Editing a minibinder against an AraC-type sugar-binding domain

The target is an AraC-type arabinose-binding/dimerisation domain-containing protein from Atribacteria.

Target sequence: MKIKKNHELNGVQIPKPFNREVRIIFSPDIDEGCGCNLIQAIIYPFSKTDYRYRDRVEIVFIVSGKGIFVCNDQEYPIESDSAIFIEKGDKIQIVNTESKNLNLVSFYPNPYNSYELYQKLLNAAEMAQREKTEQ

Starting minibinder: SGEFKETLEALKEQFIQARKENSEEAFEQVLQDYREAVEAVQKSGKLSKREIFRLIQEFFQELFKIIENN

Predicted starting complex, target first:
């Protein structure tokens, strides 16, 4: 049995334009016998995630706050106690529309290695910088 | 181990250089080399899963800071 508390977990700070903190809570490459990823994201006021395709199922639970879930160019309001089932092939983004943090947990039943998750986030941040430079 | 940490420091420097050159090819090479280094250390058994994860997380935090500061 393991208990992981928020103050004992280190997060990674994602820079603009996708300002948020991301914590990997449980993952198979860290936690023996774990068959999934469990991840927390804290999306800062008026910030958002990158808008990208998912190559596997993801389940999101909104712990607190409000925002907009964008899926395949359609917008859906979300709030605390919302649960979202994201299918393989969906293009998704989560937007914090409020002046308070949007706190969510992501669950991948078919897990990534932890470094793959970080690489996806890094690539999104770098591509955003390239778009600015090319304009 | 110190060897993996040294490899990560070299990759960080290559990432900085790839950004200075604005080279997509150099960026993709850094990511590929990183994946290979992680796979090698995981297979080696020289470090625990927890220590490898800590080093991976520190590495990416540093890279995100580099992106932010530019």
């Amino acid at each position: 049995m393991k208990i992981k508390k928020n103050h004992e977990l280190n997060g990674v700070q994602i820079p603009k334009p996708f300002n948020r903190e991301v914590r990997i809570i449980f993952s198979p490459d860290i936690d023996e016998g774990c068959g999934c990823n469990l991840i927390q994201a804290i999306i800062y006021p008026f910030s958002k995630t990158d808008y990208r395709y998912r190559d596997r199922v993801e389940i999101v639970f909104i712990v607190s706050g409000k925002g907009i879930f964008v899926c395949n160019d359609q917008e859906y309001p979300i709030e605390s106690d919302s649960a979202i089932f994201i299918e393989k092939g969906d293009k998704i983004q989560i937007v914090n529309t409020e002046s308070k943090n949007l706190n969510l947990v992501s669950f991948y039943p078919n897990p990534y290695n932890s470094y793959e998750l970080y690489q996806k986030l890094l690539n999104a941040a770098e591509m955003a910088q390239r778009e600015k430079t090319e304009q | 181990s110190g060897e993996f940490k040294e490899t990560l420091e070299a990759l960080k420097e290559q990432f900085i250089q790839a950004r200075k050159e604005n080279s997509e090819e150099a960026f993709e090479q850094v990511l590929q080399d990183y994946r290979e280094a992680v796979e090698a250390v995981q297979k080696s058994g020289k470090l625990s899963k927890r220590e490898i994860f800590r080093l991976i997380q520190e590495f990416f935090q540093e890279l995100f800071k580099i992106i932010e500061n530019n």

Every structure and every effect on binding here is computed, not measured.

The first variant is Val38Glu + Glu68Met. In the starting design, our baseline, Val38 rests against the target's Tyr115 and Glu68 against its Pro15. Predicted binding strength is far lower than the baseline's, and the binder has no reliable placement. A charge pressed against the Tyr115 ring is a plausible cause, though the edits can't be separated.

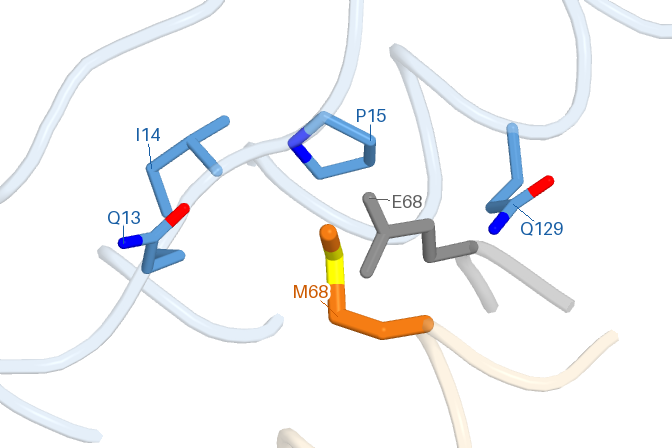
Glu68Met near the target's Gln13, Ile14, Pro15 and Gln129, with the old side chain gray, the new one orange and target residues blue. Only one of the repeated predictions is pictured each time, with dashes for its possible hydrogen bonds; the discussion ignores those that don't recur across predictions.

Next comes Phe27Asp + Leu31Val + Gln61Leu. Phe27 lies against the target's Leu122 and Glu126, Leu31's backbone hydrogen-bonds to its Gln119, and Gln61 bonds to the backbone of its Gln13. These edits shift predicted binding sharply for the worse, leaving the pose uncertain. Asp27 would put an acid near the target's Glu126, and Leu61 has no side-chain hydrogen bond to offer, so either could contribute.

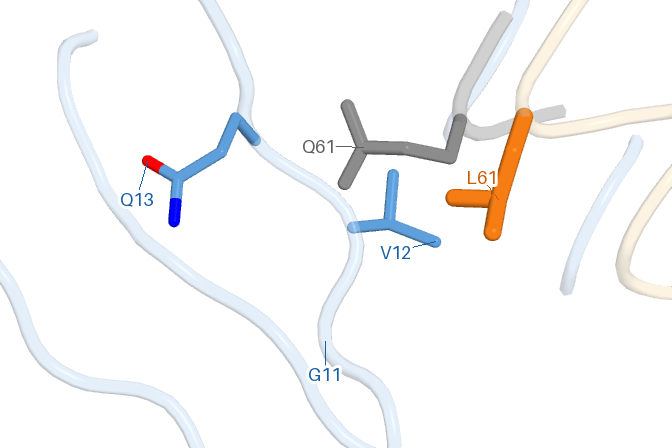
Gln61Leu beside the target's Gly11, Val12 and Gln13.

Arg19Leu + Phe60Tyr + Phe64Leu touches the first and third helices. Arg19 forms a salt bridge with the target's Glu126, and Phe60 sits against its Tyr118, Gln119 and Leu122. Phe64 covers a greasy target patch made of Val12, Ile14, Pro15, Leu121, Leu122 and Ala125. The modelled outcome is a less stable complex. The salt bridge goes, Tyr60 adds contact with the target's Tyr115, and Leu64 falls short of Leu121 and Ala125. The binder's Tyr34 also leaves Tyr115. These changes don't single out a cause.

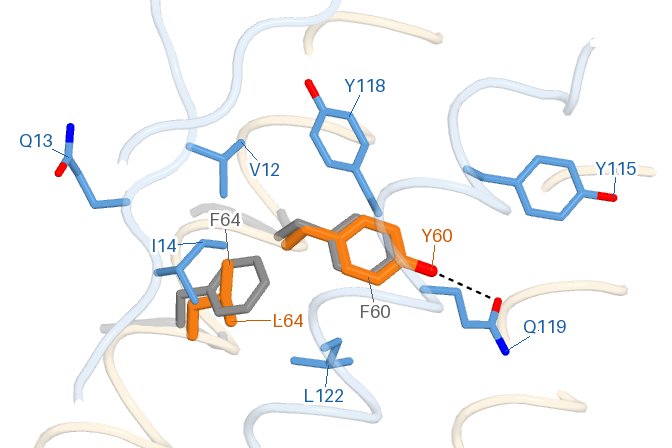
Phe64Leu and Phe60Tyr with the target's Val12, Ile14, Tyr115, Tyr118, Gln119 and Leu122.

Arg19Leu + Gln42Glu again replaces the salt-bridging arginine, along with a glutamine that only grazes the target's Asn113. This makes predicted binding essentially no different. Leu19 hardly reaches the target's Glu126 and Glu42 holds no lasting contact, while the binder's Asn22 settles against the target's Arg130. The salt bridge looks dispensable, perhaps because water competes well for exposed charges.

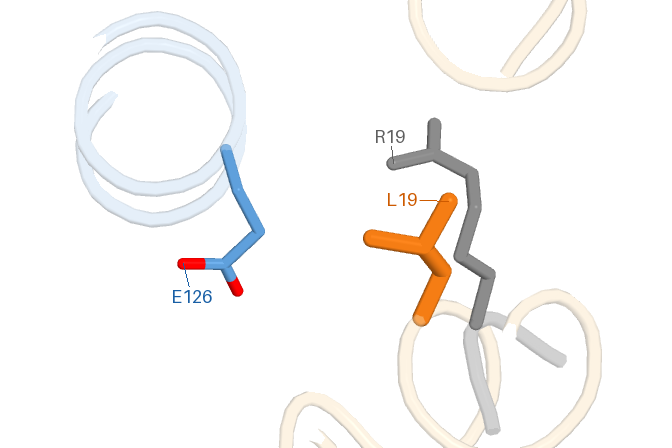
Arg19Leu next to the target's Glu126.

Phe27Tyr + Phe60Tyr adds a hydroxyl to the ring by the target's Leu122 and Glu126, and another to the ring by its Tyr118, Gln119 and Leu122. Set against the baseline, this variant is a stronger predicted binder, and it becomes the new baseline. Tyr27 gives up Leu122 but hydrogen-bonds to the target's Asn123, and Tyr60 extends to its Tyr115. The binder's Glu39 now meets Tyr115 too, and its Gln42 bonds to the target's Asn113. Tyrosine may suit these partly polar surroundings, though neither edit can claim the gain alone.

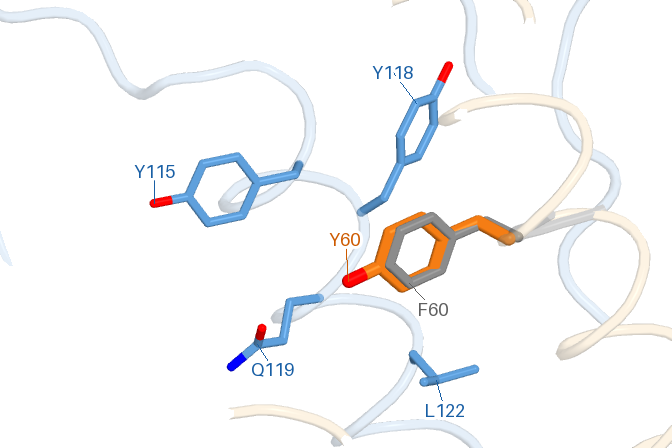
Phe60Tyr among the target's Tyr115, Tyr118, Gln119 and Leu122.

In Phe15Trp + Glu39Asn, the outgoing phenylalanine touches the target's Leu122, and the glutamate both leans on and hydrogen-bonds to its Tyr115. The binder is expected to bind about as tightly, so the baseline stays. Trp15 keeps the Leu122 contact, while Asn39 scarcely reaches Tyr115. The binder's Tyr27 switches its hydrogen bond to the target's Glu126 and Tyr60 gains one to its Gln119, which may offset the losses.

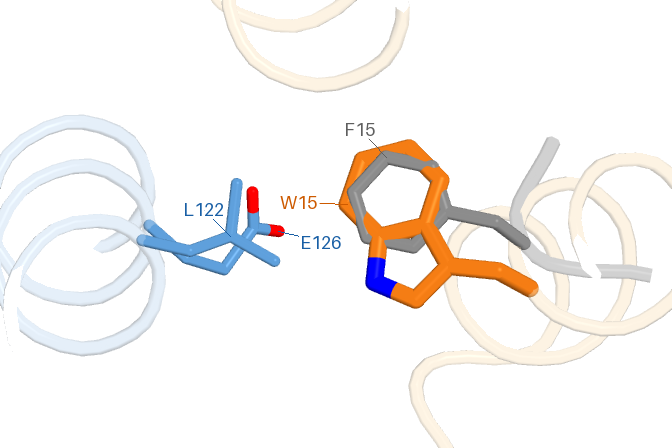
Phe15Trp near the target's Leu122 and Glu126.

Tyr27Asp + Leu63Phe replaces the ring that meets the target's Asn123 and Glu126, and a leucine lying on its Leu122. Binding strength seems far lower than the baseline's in the prediction. Phe63 still touches Leu122, but Asp27 makes no stable contact. Both variants carrying Asp27 fare badly, which suggests that a short acid is a poor substitute for a ring next to Glu126.

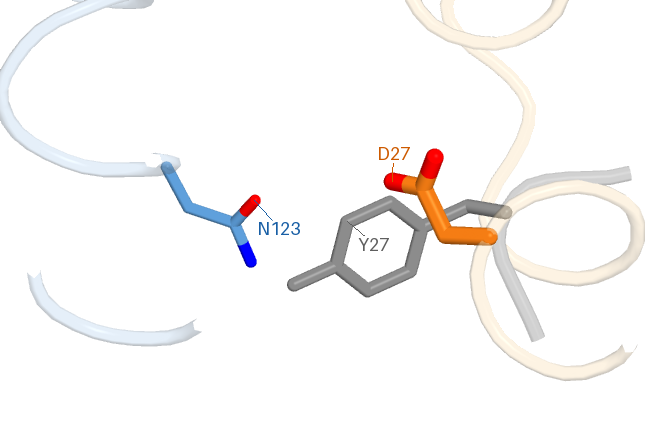
Tyr27Asp and the target's Asn123, with the old binder laid onto the new pose.

Then there is Glu24Leu + Val38Ile + Leu55Asp. Glu24 by now only brushes the target's Arg130, Val38 rests on its Tyr115, and Leu55 has no regular target contact. The edits shift predicted binding favorably, and all are carried forward. Leu24 and the binder's Tyr27 both meet the target's Met127, Ile38 stays on Tyr115, and Asp55 remains off the interface. New hydrophobic cover for Met127 is a likely contributor, although no edit is isolated.

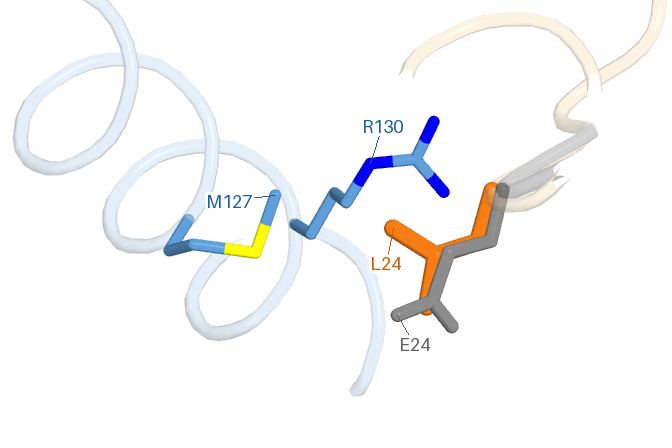
Glu24Leu beside the target's Met127 and Arg130.

Arg35Asn + Gln42Lys alters an arginine lying against the target's Tyr115 and a glutamine hydrogen-bonded to its Asn113. The computed result is a destabilized complex. Asn35 still touches Tyr115 and adds a bond to the target's Gln119, but Lys42 only skims Asp29, Asn113 and Tyr115 on the target. The lost Asn113 bond may matter, as may the shorter side chain at 35, since arginine can lay a broad, flat group across an aromatic ring.

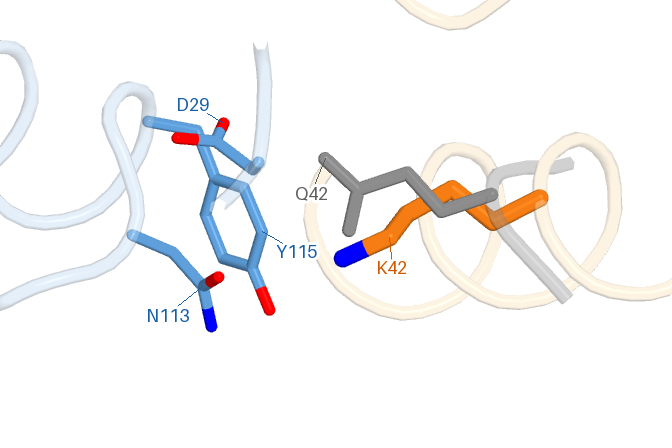
Gln42Lys near the target's Asp29, Asn113 and Tyr115.

Glu39Arg + Phe64His + Asn70Thr changes Glu39, which bonds to the target's Tyr115, Phe64 on the greasy patch, and the terminal Asn70, which grazes the target's Gln129. It makes predicted binding much weaker, and no dependable pose emerges. A polar histidine would probably sit badly among the target's Val12, Ile14 and Leu122, but the charge reversal at 39 could also be responsible.

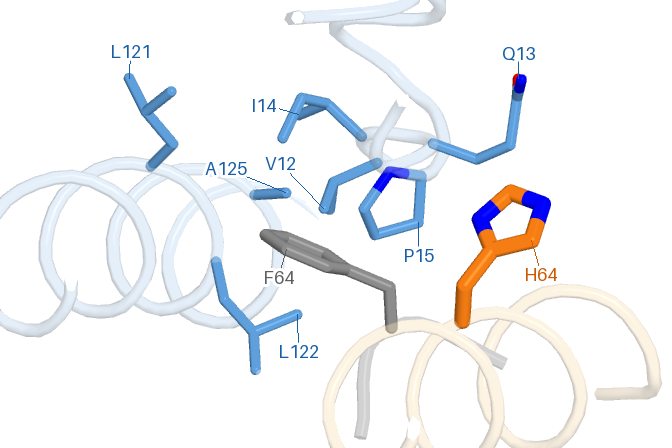
Phe64His with the target's Val12, Ile14, Pro15, Leu121, Leu122 and Ala125.

In Gln57Lys + Phe64Leu, the old glutamine touches the target's Asn10 and Val12 and hydrogen-bonds to its Tyr118, while Phe64 covers the neighboring greasy patch. This variant is a stronger binder than the baseline in the model, and takes its place. Lys57 lies along Tyr118 and bonds to the backbone of Asn10. Leu64 loses the target's Leu121 but keeps its Val12, Ile14, Pro15 and Leu122. Lysine's carbon chain and charged tip may suit a ring with a backbone carbonyl nearby, and leucine appears large enough for the patch.

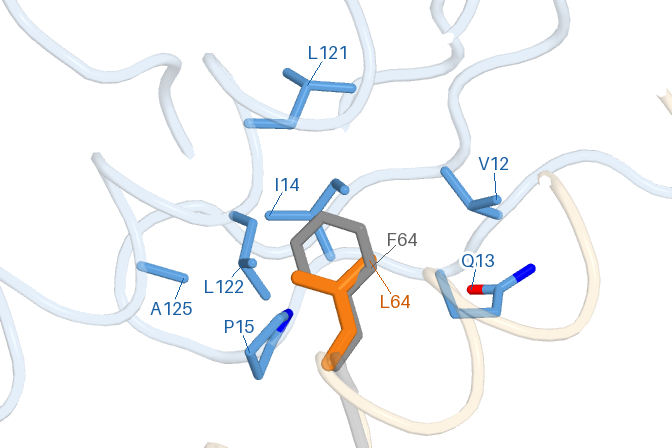
Phe64Leu against the target's Val12, Ile14, Pro15, Leu121, Leu122 and Ala125.

Arg35Asn + Gln42Lys returns on this baseline, where Arg35 still lies on the target's Tyr115 and Gln42 still bonds to its Asn113. The binder is expected to bind far less tightly. Both new residues make only glancing contact. The binder's Glu39 also stops leaning on Tyr115, and its Lys49 slips off the target's Asp29 and Ile30, so this whole end of the interface seems to loosen.

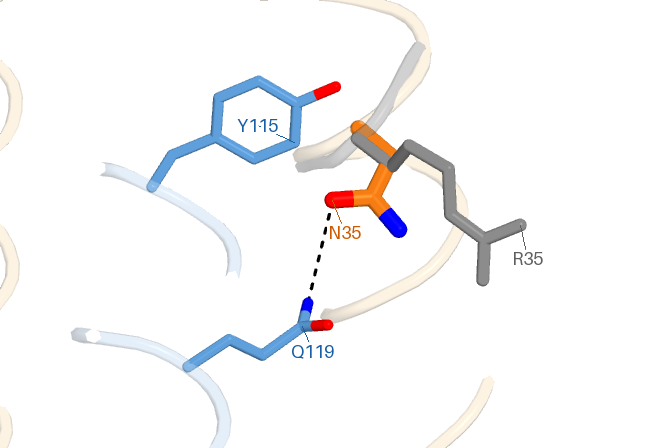
Arg35Asn near the target's Tyr115 and Gln119.

Lys65Asn + Glu68Ala replaces a lysine with no consistent target contact and the glutamate on the target's Pro15. Predicted binding strength seems level with the baseline, which is retained. Asn65 stays clear of the target and Ala68 still touches Pro15, so that contact probably needs neither length nor charge.

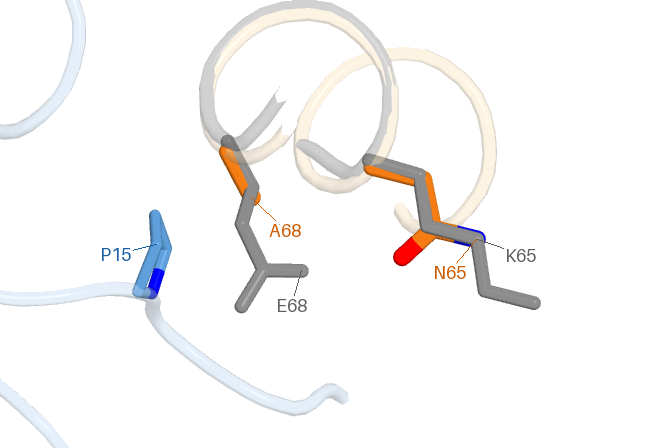
Glu68Ala and Lys65Asn, with the target's Pro15.

Ser1Met + Arg35Asn pairs an edit at the binder's free N-terminus with removal of the arginine on the target's Tyr115. It shifts computed binding very unfavorably. Met1 forms no lasting contact. Asn35 touches Tyr115 and bonds to the target's Gln119, but the binder's Tyr60 loses Tyr115. Every variant with Asn35 falls behind, and here its companion is off the interface, so losing Arg35 is the likely cause. A new hydrogen bond need not repay what a larger side chain provided.

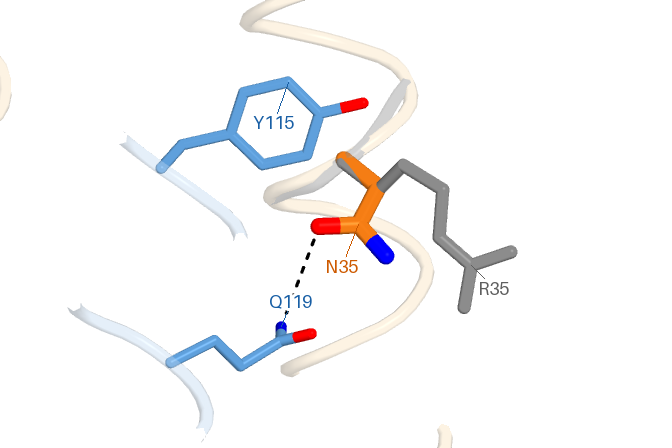
Arg35Asn with the target's Tyr115 and Gln119.

Tyr34Thr + Glu62Gln involves a tyrosine that now just brushes the target's Gln119 and a glutamate with no stable target contact. The predicted outcome is a more stable complex, and this becomes the baseline. Thr34 and Gln62 touch the target no more than their predecessors. Elsewhere, the backbones of the binder's Leu31 and Ile67 gain hydrogen bonds to the target's Gln119 and Gln129, respectively. The edited residues' own contacts don't explain the gain, which may come from the helices seating a little differently.

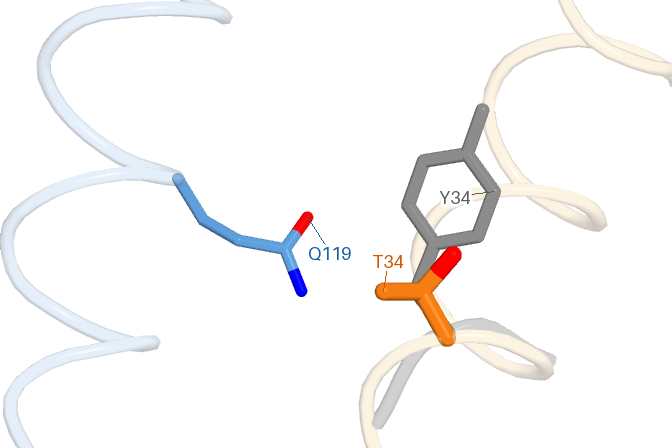
Tyr34Thr near the target's Gln119.

Tyr60Glu + Glu68Asp swaps out the ring that spans the target's Tyr115, Tyr118, Gln119 and Leu122 and bonds to Gln119, and shortens the acid on its Pro15. This makes modelled binding much weaker, with no trustworthy pose. Glu60 is the main suspect, since it would bury a charge in a largely aromatic and hydrophobic site.

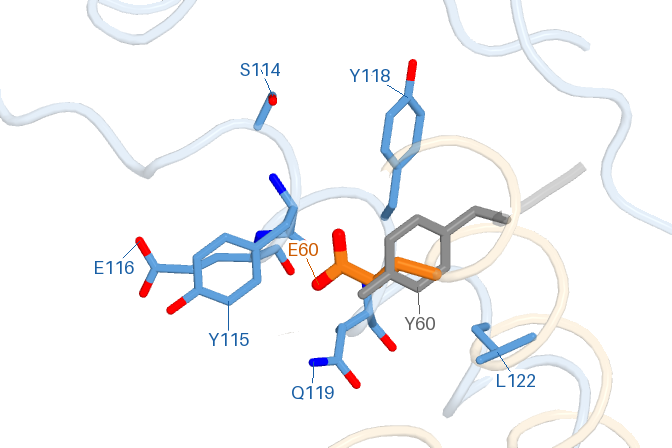
Tyr60Glu near the target's Tyr115, Glu116, Tyr118, Gln119 and Leu122, with the variant laid onto the earlier design's pose.

For Phe15Tyr + Asn22Gln + Glu68Asp, the old contacts are Phe15 on the target's Leu122, Asn22 grazing its Arg130, and Glu68 on its Pro15. The variant is predicted to be an equivalent binder and is not kept. Tyr15 trades Leu122 for a hydrogen bond to the target's Glu126, Gln22 remains marginal, and Asp68 still touches Pro15. Asp68 being tolerated here strengthens the case against Glu60.

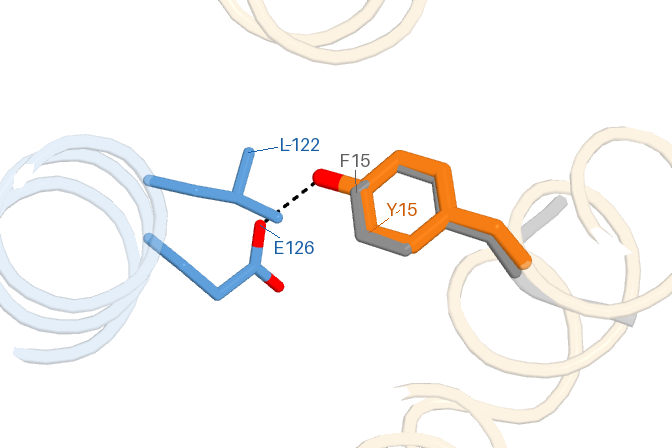
Phe15Tyr beside the target's Leu122 and Glu126.

Tyr27Phe + Leu64Phe restores two original residues. Tyr27 bonds to the target's Asn123 and rests on its Glu126 and Met127, while Leu64 sits on the greasy patch. The binder is expected to bind just as tightly, and the baseline holds. Phe27 touches the same residues without the hydrogen bond, and Phe64 regains the target's Leu121. Unless the edits cancel, the ring matters more than the hydroxyl at 27, and either hydrophobe serves at 64.

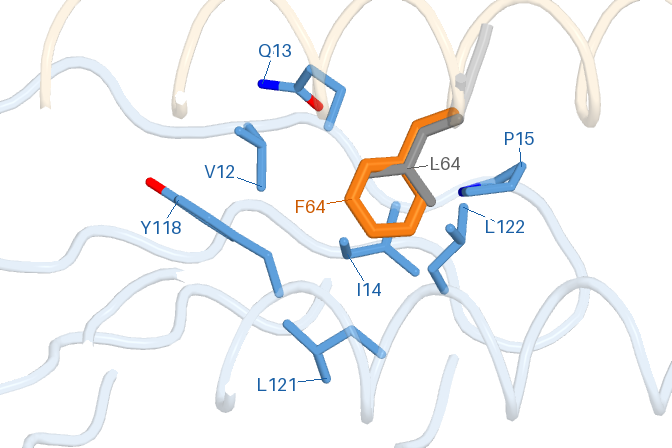
Leu64Phe with the target's Val12, Ile14, Pro15, Tyr118, Leu121 and Leu122.

The best design overall carries Glu24Leu + Phe27Tyr + Tyr34Thr + Val38Ile + Leu55Asp + Gln57Lys + Phe60Tyr + Glu62Gln + Phe64Leu. It is predicted to bind far better than the start, with a confidently modelled interface.

Final sequence: SGEFKETLEALKEQFIQARKENSLEAYEQVLQDTREAIEAVQKSGKLSKREIFRDIKEFYQQLLKIIENN

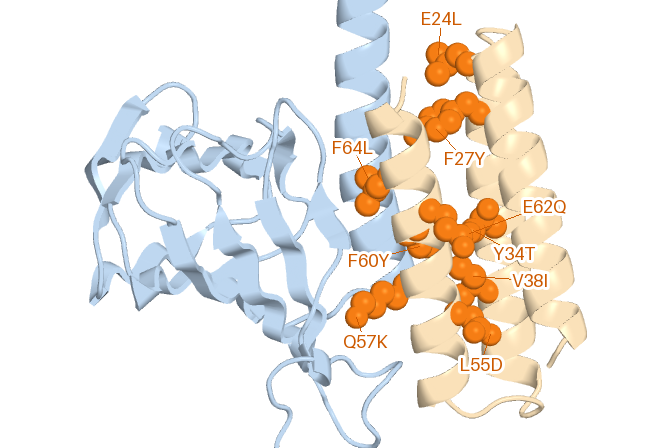
The final complex, with the target pale blue, the binder pale orange and side chains that differ from the start as orange spheres.

The predictions favor a binder that covers the target's helix from Tyr115 to Arg130 and the adjoining patch around Val12, Ile14 and Pro15. That calls for an aromatic ring at binder position 60, with tyrosine in the best design, another ring at 27, and leucine or phenylalanine at 64. Around the target's Tyr115, they favor Arg35 and a branched hydrophobe at 38. Leu24 by the target's Met127 and Lys57 along its Tyr118 both come with predicted gains, though neither is tested alone. The binder's Lys49, Phe53, Ile56 and Ile67 also line the interface but are never edited.

There appears to be more freedom at binder positions 19, 65 and 68, and position 15 accepts different aromatic rings. The changes to avoid, on these predictions, are acids at 27, 38 or 60, histidine at 64 and asparagine at 35. Each of those comes with other edits, so the warning is firmest for Asp27, Asn35 and Glu60.